# Changing a minibinder against a Pedobacter DUF922 protein

The target is a DUF922 domain-containing protein from Pedobacter, possibly just one domain of it. Its site comprises an exposed β-strand and neighbouring helices and loops. The 80-residue binder lays its first strand alongside that strand, with two helices nearby.

Target: MKSILLTLIVAFTFCFTSAQERPILDWNFFKNDRPANGKYQAFTWTILSYKYNFIKSNQEQMNMRFVVSSKADTAQSYFESARRLKNDTLLLKHEQGHADIVYIYAVRLKEIFQQTPFYKRNYKTEIDAIFNVLFANMRAEQARYDLETNHSKNRVEQRKWNEYFEKTIRDFAVTK

Starting binder: QGPAITAVTEKKGDDDDESLEDLLDEALNLFKAKIKEILLLYKAGDLTLEEAIEAIKNAIKQYPEAVIEAIIEDIEKNGN

Here is the predicted structure of the unmutated complex.
């Protein structure tokens, strides 16, 4: 009982203190091997999520606060052990790119939510519409990323994408 | 190499402190979003049936853990 509670407390502190941060996919992140029938040599499961609250008011325009988060899911993600043993950092960097796309879209989504006026009569519909557009764009960028990089095998295209991620994320920090 | 998976959670209200009900709703919404995404990936051909079943099993395992985490967080906020 005490050991279970201690384990849950440790897991809890990692989860609940998270601000919007960039997930880091290093060798400590990947815990699972490729499954026997797995389609891919590595698979990164990420989570884009948001929540909001508001201050009560008689005014039609809502006073809203948003939290948008990008997380990677260790339990659902995997990296083939043979390639891990060979220290395949090119494939590891490619998987970081998948997480970076989700992180970039989380930042963009937060910026759009913060800049959008929302009204009592339709805010839920408008929030959902904004999220669905950004999510569709993110999913299309994920597909283009794999297509252009050939799943890490096109080193020239992978380098171009890595430079794009680094610049985009750096520019977020400058505009804060 | 795998596609990104997404989840959506929603908190409603004017209270900055999350209640236990809010935390439990977040866990449930995440679970539902994971199931929906697994089914989309399967339909798109990105997961085999065996991979989809395993992902569903993992999501099912994660849900009680998320509920327990929510309960512990609430206990610690109201701790004596």
């Amino acid at each position: 009982m005490k050991s279970i509670l201690l384990t849950l407390i440790v897991a809890f502190t990692f989860c609940f203190t998270s601000a919007q941060e960039r997930p880091i996919l290093d060798w400590n992140f990947f815990k699972n091997d490729r499954p026997a029938n797995g389609k891919y040599q590595a698979f990164t499961w990420t989570i884009l999520s948001y929540k909001y609250n508001f201050i009560k008011s008689n005014q039609e325009q809502m006073n809203m606060r948003f939290v948008v988060s990008s997380k990677a899911d260790t339990a659902q993600s995997y990296f083939e052990s043979a390639r891990r043993l060979k220290n395949d950092t090119l494939l590891l960097k490619h998987e970081q790119g998948h997480a970076d796309i989700v992180y970039i879209y989380a930042v963009r989504l937060k910026e759009i939510f913060q800049q959008t006026p929302f009204y009592k009569r339709n805010y839920k519909t408008e929030i959902d519409a904004i999220f669905n557009v950004l999510f569709a764009n993110m999913r299309a960028e994920q597909a283009r990323y794999d297509l252009e990089t050939n799943h890490s095998k096109n080193r020239v295209e992978q380098r171009k994408w890595n430079e794009y991620f680094e610049k985009t994320i750096r520019d977020f920090a400058v505009t804060k | 190499q795998g596609p990104a998976i997404t989840a959506v959670t929603e908190k409603k209200g004017d209270d900055d402190d999350e209640s236990l009900e809010d935390l439990l709703d977040e866990a449930l919404n995440l679970f539902k979003a994971k199931i929906k995404e697994i089914l989309l990936l399967y339909k798109a051909g990105d997961l085999t049936l065996e991979e989809a079943i395993e992902a569903i099993k993992n999501a099912i395992k994660q849900y009680p853990e998320a509920v327990i985490e929510a309960i512990i967080e609430d206990i610690e906020k109201n701790g004596n």

All structures and binding outcomes here are computed, not measured. Each candidate changes the template, the best binder so far, and is compared with it.

## Q1→R and K12→D

Q: What do Q1→R and K12→D do?

A: The predicted effect is neutral, so the template stays. In the binder's loop, D12 turns a like-charge encounter with target K124 into a salt bridge. At the strand's tip, R1 gains backbone pairing with target T44 but loses target H151.

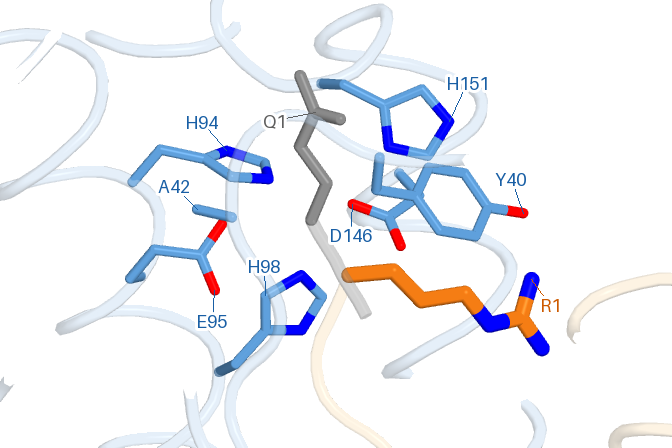
Q1→R near target Y40, A42 and H151, with old side chains gray, new ones orange and target residues blue. Here and below, any dashes link polar atoms that lie close in one sampled model; the text goes by what most predictions agree on, which may be fewer bonds.

## T6→W and K11→N

Q: How do T6→W and K11→N fare?

A: Predicted binding is essentially unchanged, and neither is kept. Despite its bulk, tryptophan only grazes target L48 and F135, where threonine nestled. Binder position 11 remains peripheral.

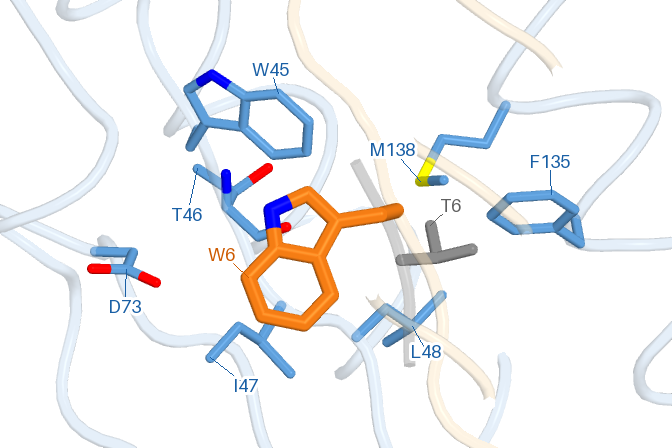
T6→W near target T46, L48 and F135.

## Q1→K and K11→V

Q: What about Q1→K with K11→V?

A: This candidate is predicted to strengthen binding and becomes the template. K1 trades target H151 for contact with F43 and backbone pairing with T44. V11, a strand-favoring residue, now rests against target K51 and N53 and pairs with Y52. Fuller strand pairing may explain the gain.

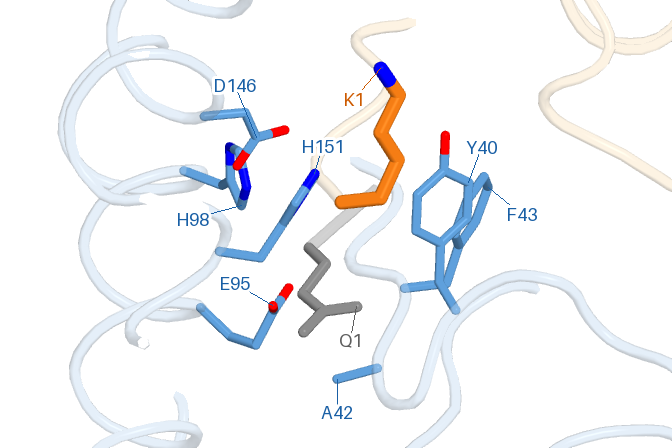
Q1→K near target Y40, A42 and F43.

## P3→V and A7→T

Q: What follows from P3→V and A7→T?

A: The predicted effect is strongly positive, and both carry forward. Valine supplies the backbone NH that proline lacks, pairing with target T44 while still touching F43 and W45. T7 adds a hydrogen bond to target S49. Both β-branched residues suit a strand, and either could drive the gain.

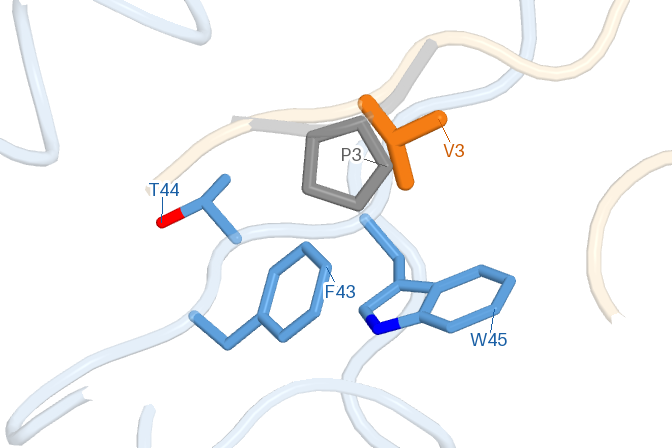
P3→V beside target F43, T44 and W45.

## E18→A, G45→N, D46→M and A55→T

Q: How does the binder take E18→A, G45→N, D46→M and A55→T?

A: Predicted binding weakens sharply, so the template stands. No reliable pose emerges. The removed loop acids, E18 and D46, had formed salt bridges with target K51 and K39 respectively, a plausible but unisolated cause.

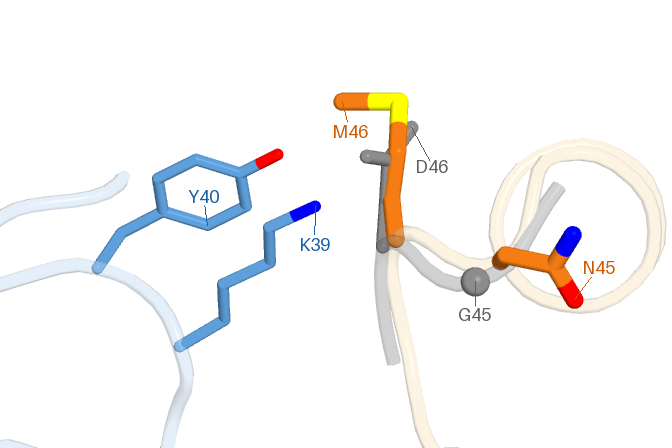
D46→M and G45→N overlaid on the template's pose, near target K39 and Y40.

## T9→Y and K34→Q

Q: What happens with T9→Y and K34→Q?

A: They are predicted to weaken binding greatly and are dropped. Y9 leans against target K51 but loses threonine's backbone pairing with target Y52. In the binder's first helix, Q34 gives up the salt bridge to target D73.

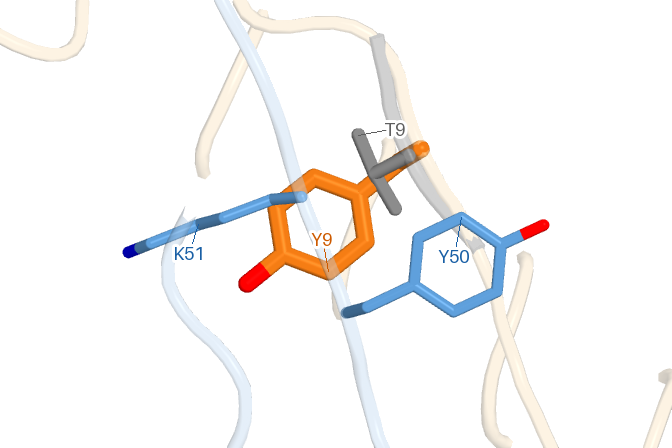
T9→Y beside target Y50 and K51.

## T6→D and V8→T

Q: Where do T6→D and V8→T lead?

A: The predicted effect is negative, and neither stays. D6 loses target L48 and puts a charge beside F131 and F135, while T8 loses target Y52. This hydrophobic surface probably disfavors the added polarity.

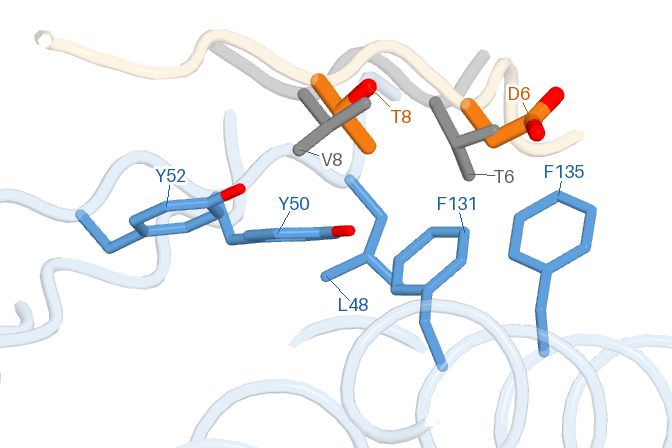
T6→D and V8→T near target L48, Y50, Y52, F131 and F135.

## I5→N and L30→M

Q: What comes of I5→N and L30→M?

A: Binding is predicted to weaken markedly, so both are discarded. N5 still meets target W45, and M30 target I47, but nearby strand contacts with target L48, S49 and V102 disappear. Polar asparagine may suit both the strand and the aromatic neighbour poorly.

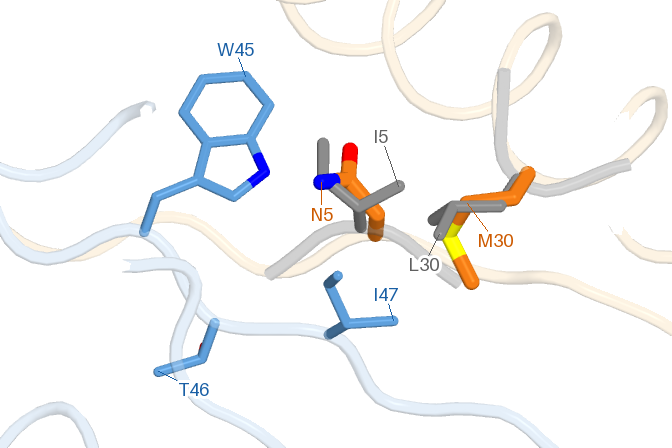
I5→N and L30→M near target W45, T46 and I47.

## K1→Q, V3→P, T7→K and E10→P

Q: What do K1→Q, V3→P, T7→K and E10→P bring?

A: The predicted effect is strongly negative, and the template remains. Binder positions 1, 3 and 7 lose their backbone pairing, and P10 abandons target Y52, Y123 and K124. The prolines probably disrupt the strand.

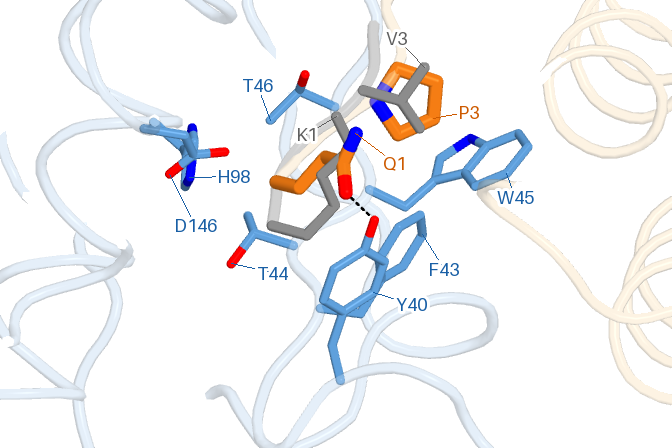
K1→Q and V3→P near target Y40, F43, T44 and T46.

## E10→D and E18→R

Q: How do E10→D and E18→R perform?

A: They are predicted to weaken binding substantially and are not kept. The shorter D10 keeps the salt bridge to target K124 but loses the hydrogen bond to Y123. R18 replaces attraction to target K51 with likely repulsion.

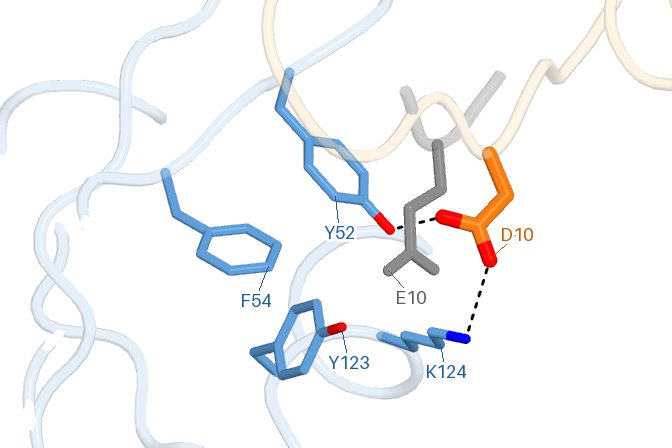
E10→D near target Y52, Y123 and K124.

## G2→K and L41→M

Q: What results from G2→K and L41→M?

A: Predicted binding becomes much weaker, and both are dropped. The pose shifts: position 2 loses its backbone hydrogen bond to target H98, and binder K1 loses target A42, F43 and E95. M41 keeps target W45 and adds F43. There may be little room beyond glycine at position 2.

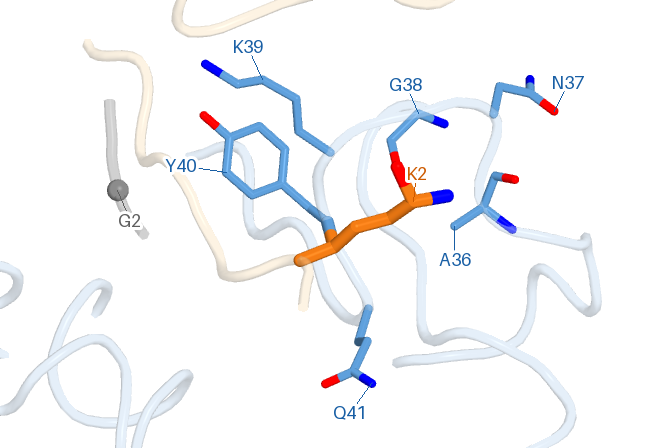
G2→K near target K39 and Y40, with the old binder overlaid on the new pose.

## T6→L, D14→Y, D16→W and A59→L

Q: What about T6→L, D14→Y, D16→W and A59→L?

A: The predicted effect is heavily negative, so none stays. The binder shifts, moving L6 from threonine's site at target L48, F131 and F135 to T46, H98 and Q142. W16 gains target K51, Y52 and V67, but binder K1 loses its hold. Y14 and L59 make only glancing contact.

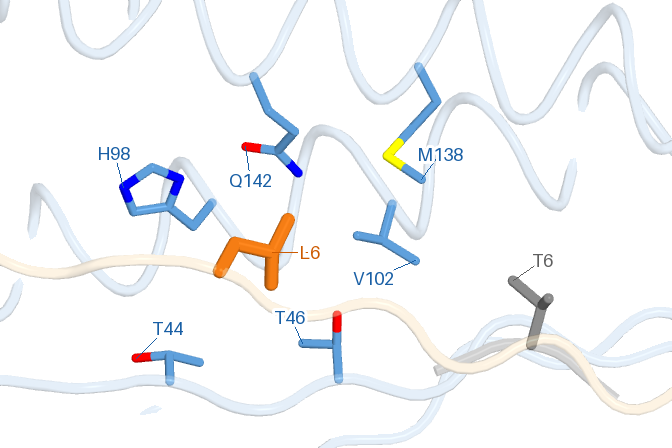
T6→L near target T46, H98 and Q142, with the old binder overlaid on the new pose.

## E18→K, K34→D, D46→Y and L47→N

Q: What is the effect of E18→K, K34→D, D46→Y and L47→N?

A: They are predicted to weaken binding severely and are set aside. No dependable pose is found. The changes remove the partners of target K51, D73 and K39, plus a leucine against target F43.

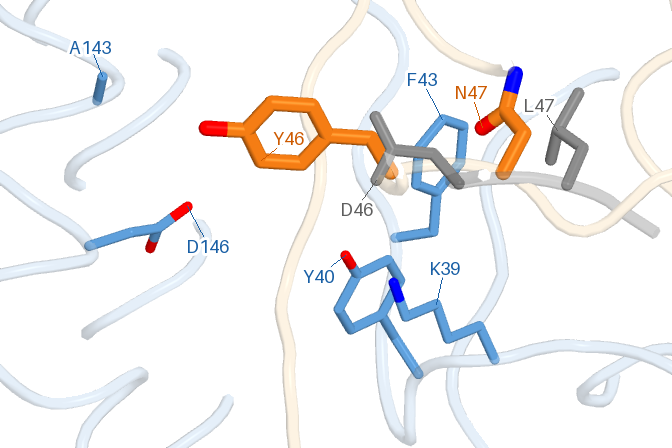
D46→Y and L47→N with target K39, Y40 and F43.

## V3→L and D15→N

Q: How do V3→L and D15→N turn out?

A: Predicted binding weakens greatly, leaving the template in place. L3 keeps valine's contacts, while loop residue N15 loses a backbone hydrogen bond to target N53. These small differences do not readily explain the drop.

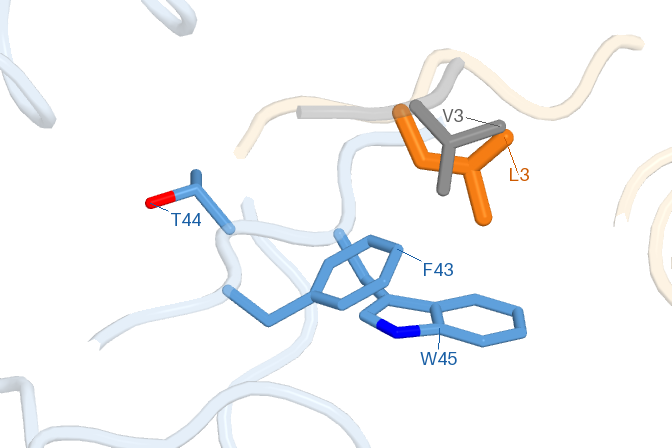
V3→L beside target F43, T44 and W45.

## I5→V, E10→K, K34→R and E37→D

Q: What follows from I5→V, E10→K, K34→R and E37→D?

A: The predicted effect is strongly negative, and all are discarded. The pose is too uncertain to read. K10 might repel target K124, and the shorter D37 might miss target R139, both formerly salt-bridged to glutamates.

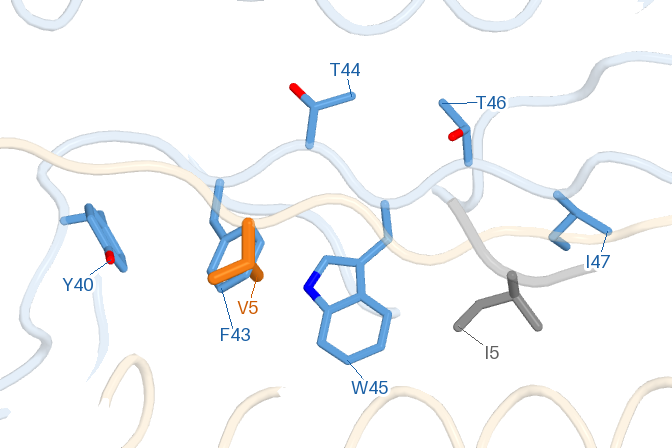
I5→V overlaid on the template's pose, near target W45, T46 and I47.

## I5→V, K34→Q, T48→S and A55→K

Q: What do I5→V, K34→Q, T48→S and A55→K do?

A: Together they are predicted to strengthen binding, and all are kept. V5 preserves isoleucine's contacts, and S48 stays peripheral. Q34 swaps the salt bridge with target D73 for a hydrogen bond to W45. From the second helix, K55 lies against target F43, W45 and Q76, a plausible source of the gain. I5→V and K34→Q also appeared in losing candidates, so their context evidently matters.

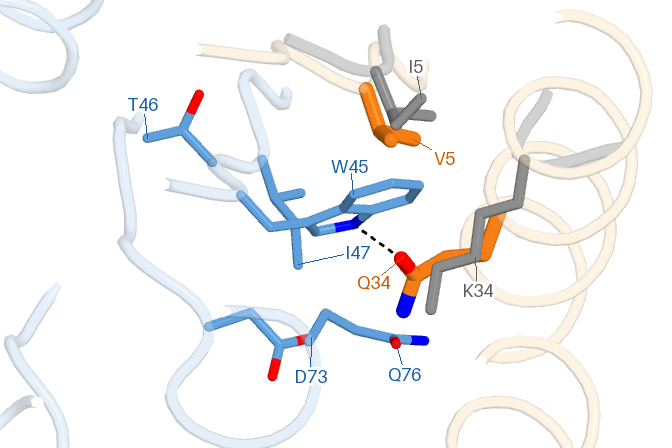
I5→V and K34→Q near target W45, D73 and Q76.

## The resulting design

This last candidate is the best overall, with a confidently modelled interface and much stronger predicted binding than the start.

Final binder: KGVAVTTVTEVKGDDDDESLEDLLDEALNLFKAQIKEILLLYKAGDLSLEEAIEKIKNAIKQYPEAVIEAIIEDIEKNGN

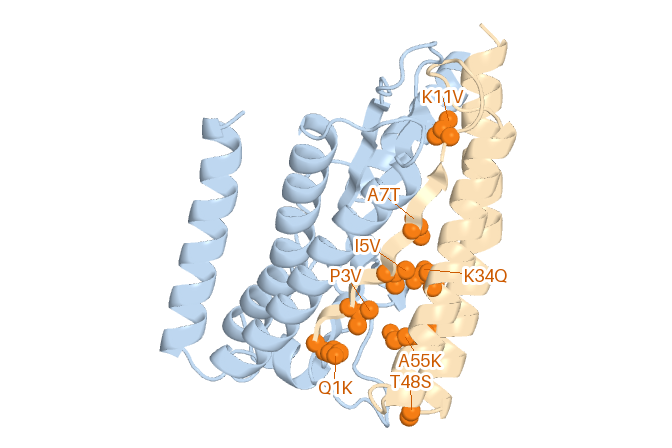
The final complex, target pale blue and binder pale orange, with side chains that differ from the start as orange spheres.

## What this target wants

The predictions favor continuous backbone pairing between binder positions 1–11 and the target stretch from A42 to Y52. They favor lysine at binder position 1, glycine at 2, valine at 3, 8 and 11, valine or isoleucine at 5, and threonine at 6, 7 and 9. Around target F43 and W45, they favor hydrophobic cover from binder I38, L41, L47 and the long chain of K55. Binder acids E10, E18, E37 and D46 complement target K124, K51, R139 and K39 respectively.

Because changes came in groups, these preferences are inferences. The predictions argue against prolines in the strand, bulk at binder position 2, added polarity at 5, 6 and 8, and removing or reversing the acids that face target lysines.